# Side-chain replacements in a minibinder against an Imm8 family immunity protein

Target, from the Sinorhizobium/Ensifer group: MKASYHGYRILDHDKQGAGWQPDDPEDFEFSIDFYAGSGCGADAFAAEVCSPRRFLKKHATSLCSPQGVLIMPSFDLVALNNFLRELCEGTEAQTWDALALKLNATGRWEFAHRT

Starting minibinder, 94 residues: MKFIIQRIFLPDEEKGNVKLIMIYIQGDITEEEVKKLKKNGIDVSLSNGELTISRRVDGKLTKEDIEKVIEVIREIVDDEELLEKVKEKLERLL

Structure prediction before any mutation:
């Protein structure tokens, strides 16, 4: 089966307005859910989107192993949407759980703890 | 034709407790359909053609919480196969 992409949402309350943009398009961070499914429904996958500069500020003093982090060089929601679509639609497996676990590398699958 | 996005918010990572069940239903949904819903302690709102159904859960998720959510969805979505899939996903959290 193949995944279908069903959009994303910005989760941060102060960043959900139509036309929201960061003050600096190269220094930002926001949380998203993206939605992928097979058939008439979708599951949620949680990710953080940040610029390289913001990421380095957060981790400048410690070793880190980030999961579910999307690095976007400049704020561009069209590029984000295109990336998520290509990721989801380019992913396939024999079962939904196997497919969702592949997507779990990019966004935390809501049922990852219950596989 | 209706499409269901299921979202579970697990803010208590240490305990694995569910605090909010969120369901988004997209499709041809009218204000009249929403008015007719028996909400059964479920929050509902319709905005931009999307129905949001939510239930806050105090402590652990119960079968009653799940059944209440499923019964509201059943009033809008006439697809028992889809409803069973949503129910099975929620039951993973019991």

The binder's first strand pairs with the target backbone at Cys40 and Ala42. Around this pairing, the target offers aromatic side chains (Tyr35, Phe111), acids (Asp33, Asp43, Asp97, Glu110) and arginines (Arg9, Arg114).

All structures and outcomes here come from computational prediction, not from experiments. Each candidate is built on and compared with the reference, the best design so far.

## Glu50→Pro

What does proline do in the binder's fourth strand?

Prediction: Predicted affinity falls sharply. Glu50 forms a salt bridge with target Arg9, whereas proline has no charge and suits strands poorly. Either could matter, but the model cannot place this candidate reliably.

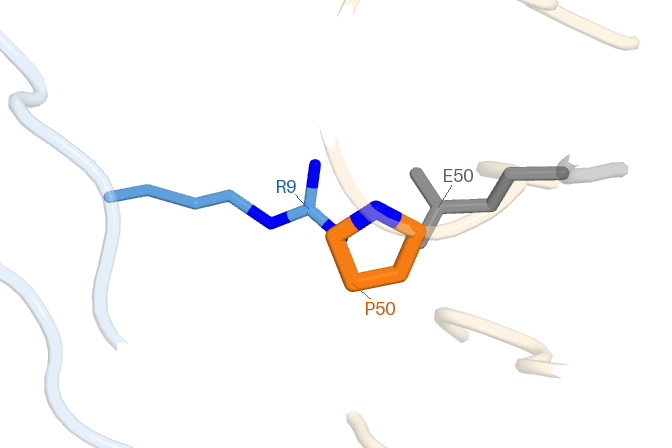
Glu50→Pro near target Arg9, overlaid on the reference pose, with the old side chain gray, the new one orange and the target blue. These views use one predicted model apiece and draw its polar contacts as dashes; some don't hold up in repeat predictions, and the text doesn't count them.

## Phe3→Lys

How does lysine fare in the first strand?

Prediction: It underperforms in silico. Phe3 rests against target His6, Cys40, Gly41 and Ala42, while lysine keeps only His6. A flexible, charged chain probably covers this patch less well than a flat ring.

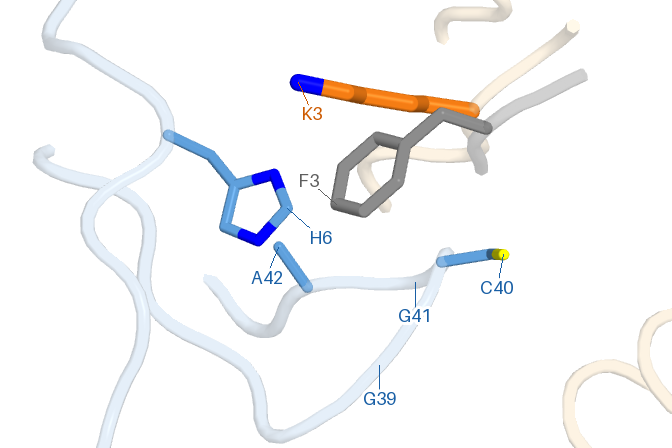
Phe3→Lys beside target His6 and Gly39 through Ala42.

## Gln6→His + Leu93→Met

What happens when the first strand and third helix change together?

Prediction: The candidate comes out ahead and becomes the reference. Gln6 bonds to target Ala42 through the backbone. Histidine still bonds to that residue's backbone, but also lies against target Asp43 and Phe111 and hydrogen-bonds to Glu110. Met93, like leucine, meets target Phe111 and Arg114. The new contacts point toward histidine, though neither replacement is tested alone.

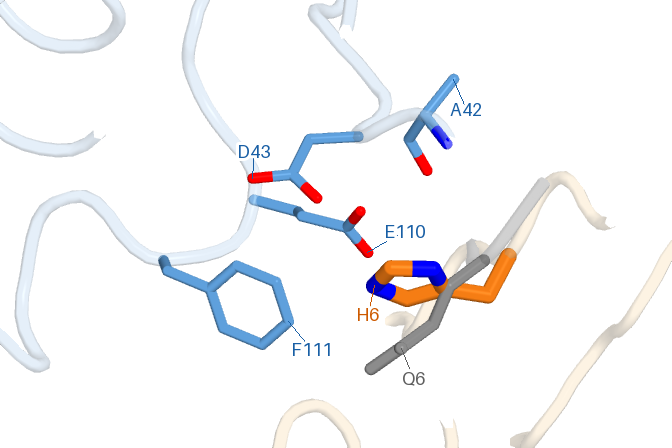
Gln6→His with target Ala42, Asp43, Glu110 and Phe111.

## Phe3→Gln + Ile8→Tyr

How does the first strand respond to glutamine and tyrosine?

Prediction: Modelled affinity is much lower. Gln3 only grazes target Cys40, and position 8 trades a backbone bond to target Glu110 for contact with Asp33. The backbone pairing with target Ala42 passes from binder Ile4 to Ile5, suggesting that the strand slips.

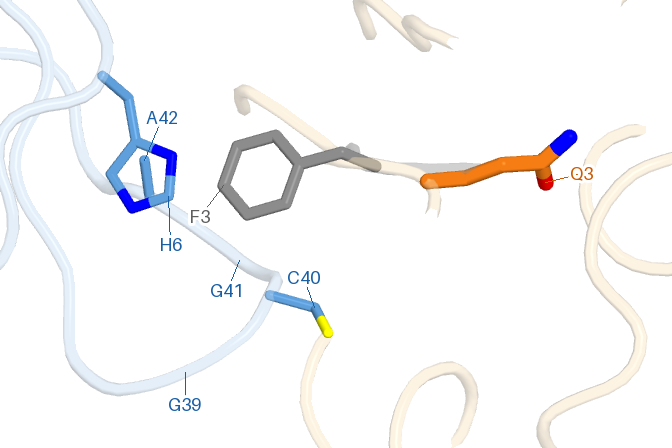
Phe3→Gln beside target His6 and Gly39 through Ala42.

## Phe3→Lys

What does lysine do now that the binder carries His6 and Met93?

Prediction: The candidate is far less likely to bind, by the model. Of the patch that phenylalanine covers, lysine merely brushes target Cys40, again consistent with lost packing.

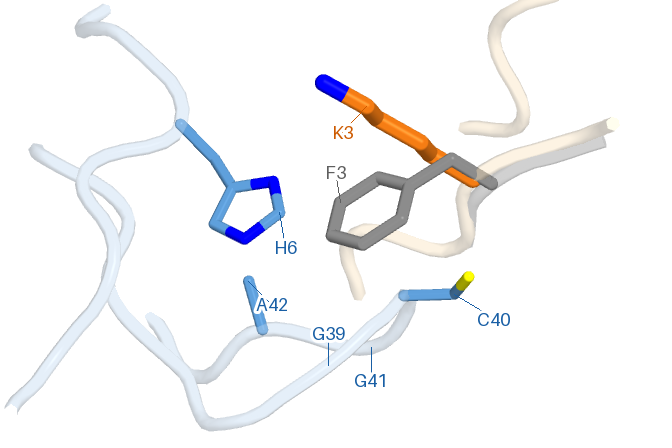
Phe3→Lys with target His6 and Gly39 through Ala42.

## Phe3→Leu

How does leucine compare at this position?

Prediction: It comes out behind. Leucine retains only a faint touch on target Cys40, and binder His6 loses target Glu110 and Phe111. Hydrophobicity alone seems insufficient here.

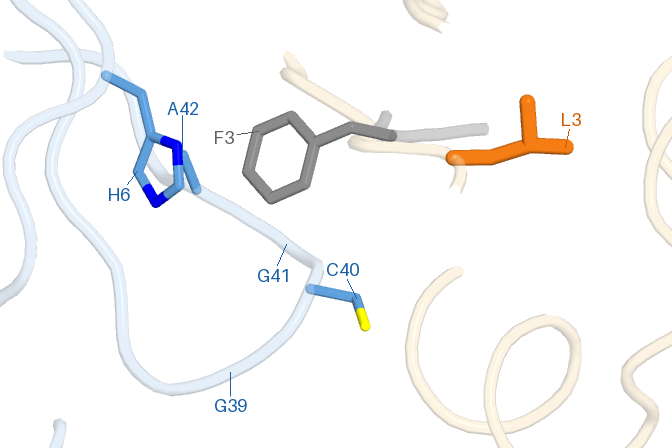
Phe3→Leu beside target His6 and Gly39 through Ala42.

## Lys15→Glu

What follows from reversing a charge in a binder loop?

Prediction: Computed affinity drops steeply. Lys15 has no stable target contact, and glutamate just reaches target His113. Yet the binder shifts, and its Phe3 and Ile4 both lose target Ala42. Added negative charge may be unwelcome near an acidic site, but the local contacts do not explain the loss.

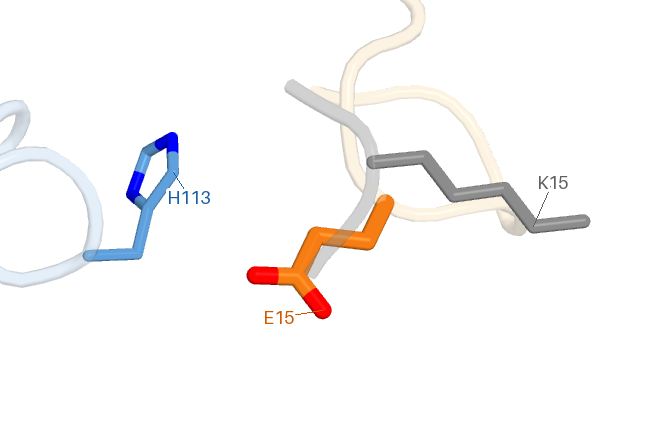
Lys15→Glu near target His113, with the old binder overlaid on the new pose.

## Glu33→Asp

What does a shorter acid do in the binder's first helix?

Prediction: Predicted affinity rises, and the replacement is carried forward. Neither side chain makes lasting contact with the target, so the contacts leave this gain unexplained.

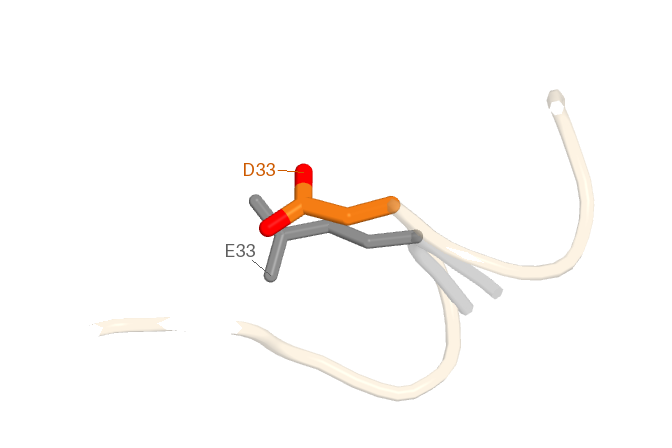
Glu33→Asp, with no target residue close enough to draw.

## Phe3→Ile

How does a side chain branched near the backbone fare?

Prediction: Isoleucine underperforms the reference in silico. It keeps target His6 but gives up Cys40, Gly41 and Ala42, probably for want of the ring's breadth. A new backbone hydrogen bond between binder Leu94 and target Arg114 apparently does not compensate.

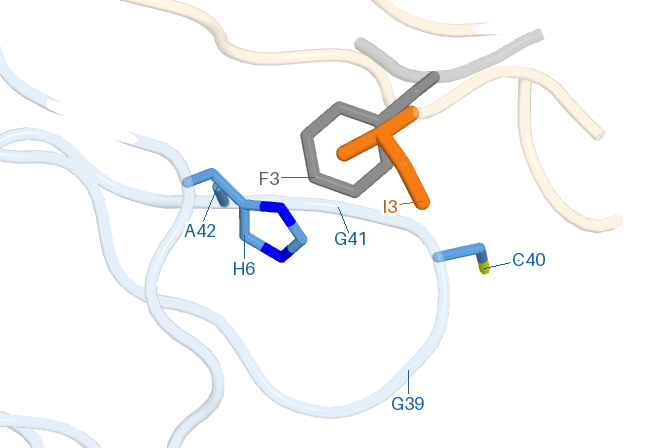
Phe3→Ile beside target His6 and Gly39 through Ala42.

## Ile76→Val

What comes of trimming a side chain in the second helix?

Prediction: The candidate outperforms the reference in silico and takes its place. Neither residue steadily touches the target, but binder Arg92 now lies against target Trp109. A small adjustment within the binder could be responsible.

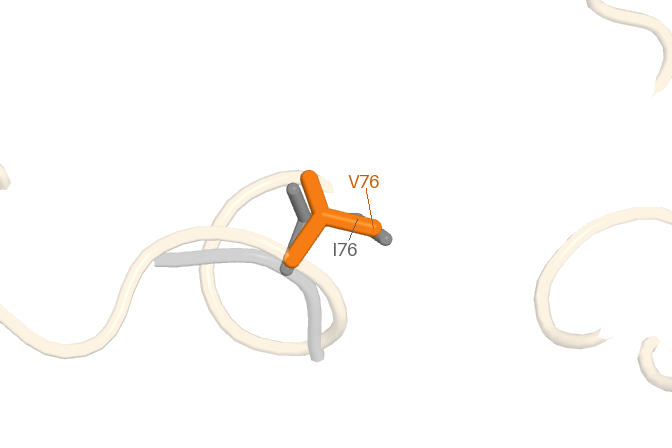
Ile76→Val, with no target residue near enough to show.

## Met93→Val

How does valine compare in the third helix?

Prediction: Predicted affinity is essentially unchanged, and Met93 stays. Valine keeps contact with target Phe111 and exchanges packing against Arg114 for a backbone hydrogen bond to it. A smaller hydrophobic residue appears to be tolerated.

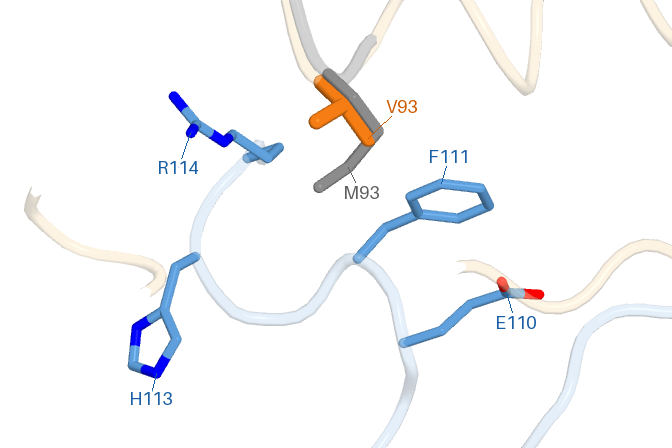
Met93→Val with target Glu110, Phe111, His113 and Arg114.

## His6→Ile

What happens when binder position 6 turns nonpolar?

Prediction: The candidate falls far behind in the model. Isoleucine pairs with the backbone of target Ala42 but loses histidine's hydrogen bonds to Asp43 and Glu110 and its packing against Asp43 and Phe111. These target acids likely favor a hydrogen-bond donor, which isoleucine's side chain lacks.

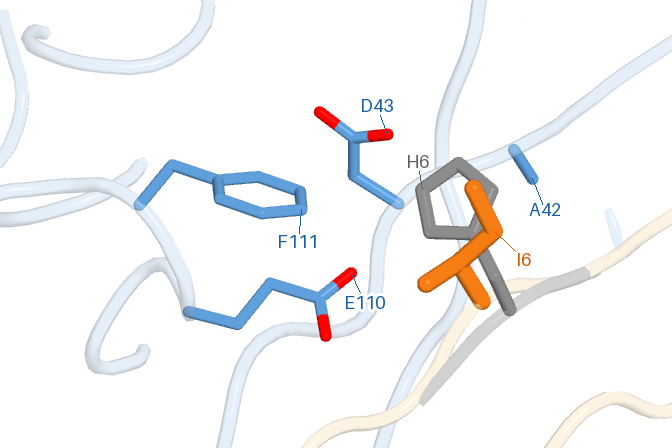
His6→Ile with target Ala42, Asp43, Glu110 and Phe111.

## Phe9→Leu + Arg92→Leu

What does leucine do at both positions?

Prediction: Expected affinity is far lower. Arg92 forms a salt bridge with target Asp97, lies against Trp109 and Phe111, and bonds to the Arg114 backbone. Leucine keeps Phe111 and a backbone bond to Arg114 but loses the rest. Position 9 gives up only a glancing contact with target Asp33, so Arg92→Leu is the likelier cause, though it is not isolated.

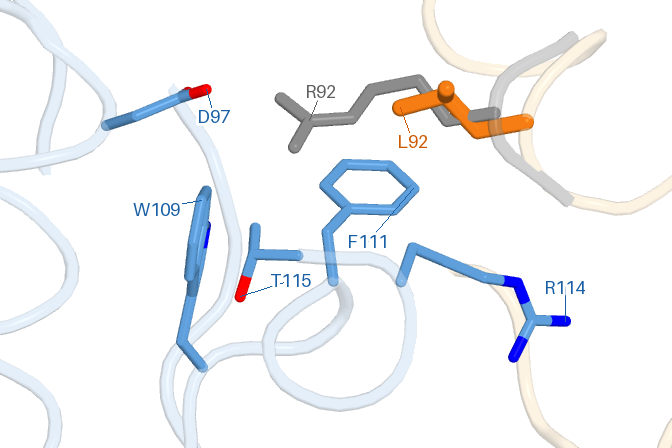
Arg92→Leu with target Asp97, Trp109, Phe111 and Arg114.

## Ile4→Phe + Phe9→His

How does the first strand take this pair of rings?

Prediction: The candidate underperforms badly in silico. In the reference, Ile4 pairs with the target backbone at Cys40 and Ala42, while Phe9 skims target Asp33. The candidate has no dependable modelled placement, so its contacts cannot explain the loss, and neither replacement can be singled out.

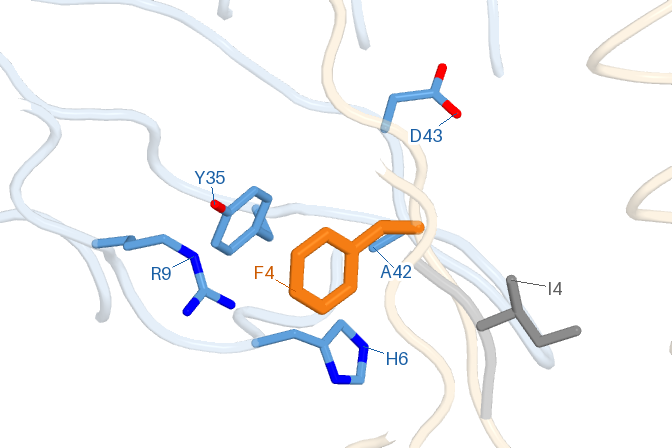
Ile4→Phe overlaid on the reference pose, with target His6, Arg9, Tyr35, Ala42 and Asp43.

## Glu50→Arg

What does a charge reversal do in the fourth strand?

Prediction: By the model, binding becomes much less likely. The salt bridge to target Arg9 gives way to faint contacts with target His6, Tyr8, Arg9 and Tyr35. The binder's first strand also loses its bonds to the target backbone at Cys40 and Ala42. Losing the acid, as with proline, plausibly hurts, and repulsion between arginines may add to it.

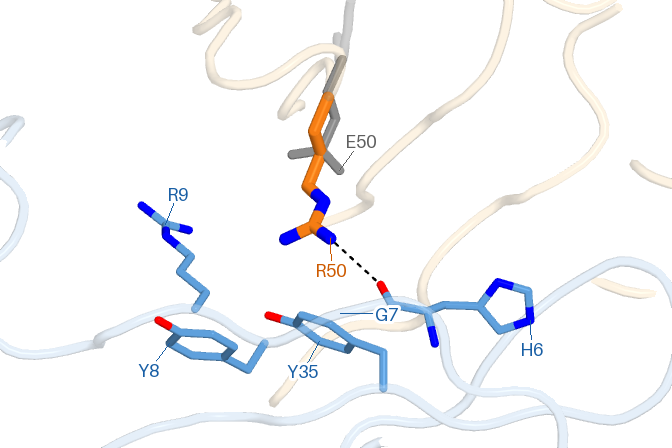
Glu50→Arg near target His6, Tyr8, Arg9 and Tyr35.

## Arg92→Val

How does valine fare at position 92?

Prediction: Predicted affinity falls a long way. Valine scarcely reaches target Arg114 and loses Asp97, Trp109 and Phe111, while binder Ile4 loses its bond to target Cys40. This single replacement shows that Arg92 matters in the model, probably through both length and charge.

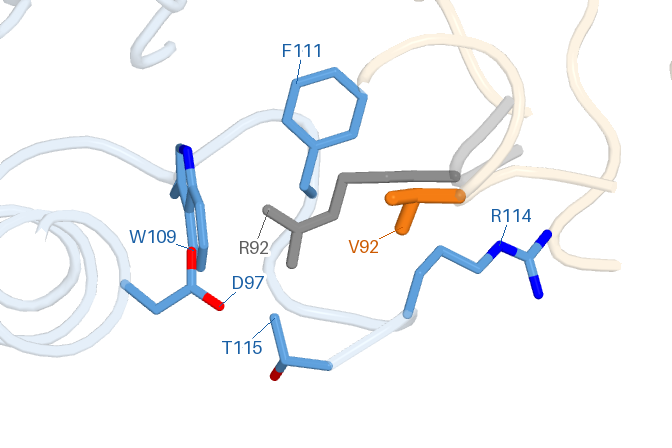
Arg92→Val with target Asp97, Trp109, Phe111 and Arg114.

## Glu13→Gln + Met93→Glu

What if a loop loses an acid and the third helix gains one?

Prediction: The candidate comes out far behind. Gln13 loses a marginal contact with target His113. Glu93 keeps target Phe111 and hydrogen-bonds to His113 and Arg114, but no longer packs against Arg114. Elsewhere, binder Ile4, Ile8 and Arg92 lose contacts with target Cys40, Phe111 and Trp109, respectively. An acid may suit this aromatic surface poorly, although either replacement could contribute.

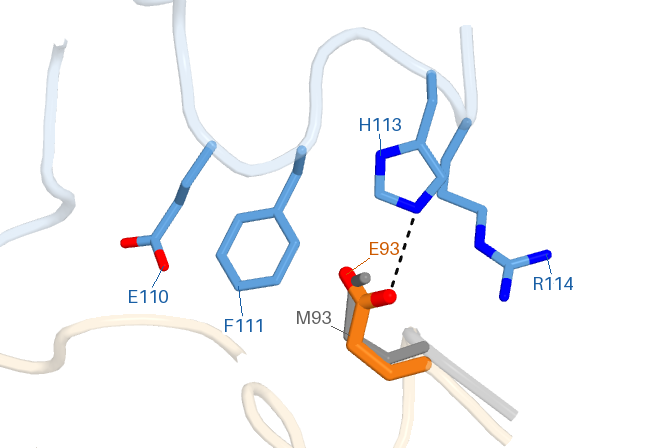
Met93→Glu with target Glu110, Phe111, His113 and Arg114.

## Gln6→His + Glu33→Asp + Ile76→Val + Leu93→Met

The best design overall carries these four replacements. Its predicted affinity is far higher than the starting design's, and its interface is modelled with confidence.

Final sequence: MKFIIHRIFLPDEEKGNVKLIMIYIQGDITEEDVKKLKKNGIDVSLSNGELTISRRVDGKLTKEDIEKVIEVIREVVDDEELLEKVKEKLERML

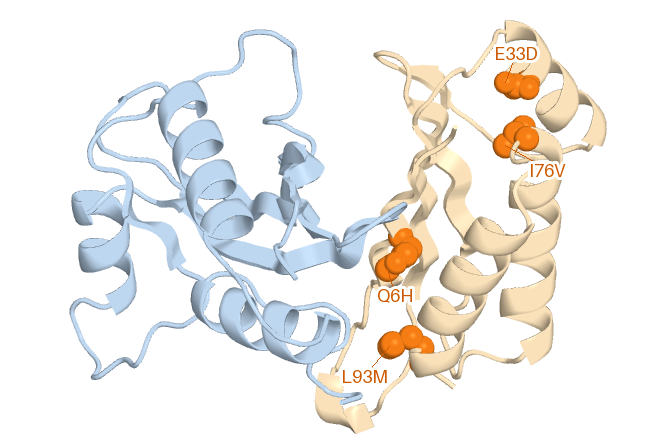
The final complex, with the target pale blue, the binder pale orange and side chains that differ from the start as orange spheres.

## What does this target want from a binder?

The predictions favor a binder strand paired through Ile4 with the target backbone at Cys40 and Ala42. Position 3 does best with a broad aromatic ring, as phenylalanine beats lysine, leucine and isoleucine. Position 6 favors histidine, which can hydrogen-bond to target Asp43 and Glu110 while resting against Phe111.

Around that strand, the models favor complementary charges: an acid at binder position 50 facing target Arg9, and a long, positive Arg92 reaching target Asp97 beside Trp109 and Phe111. Binder Arg7 and Lys89 also form salt bridges, with target Asp33 and Asp43 respectively, but are never varied. Position 93 accepts hydrophobic methionine or valine against target Phe111. Binder Asp33 and Val76 are favored without steady target contact.

The predictions argue against removing the rings at positions 3 and 6, putting proline or arginine at 50, exchanging Arg92 for a short nonpolar residue, or turning Lys15 into glutamate.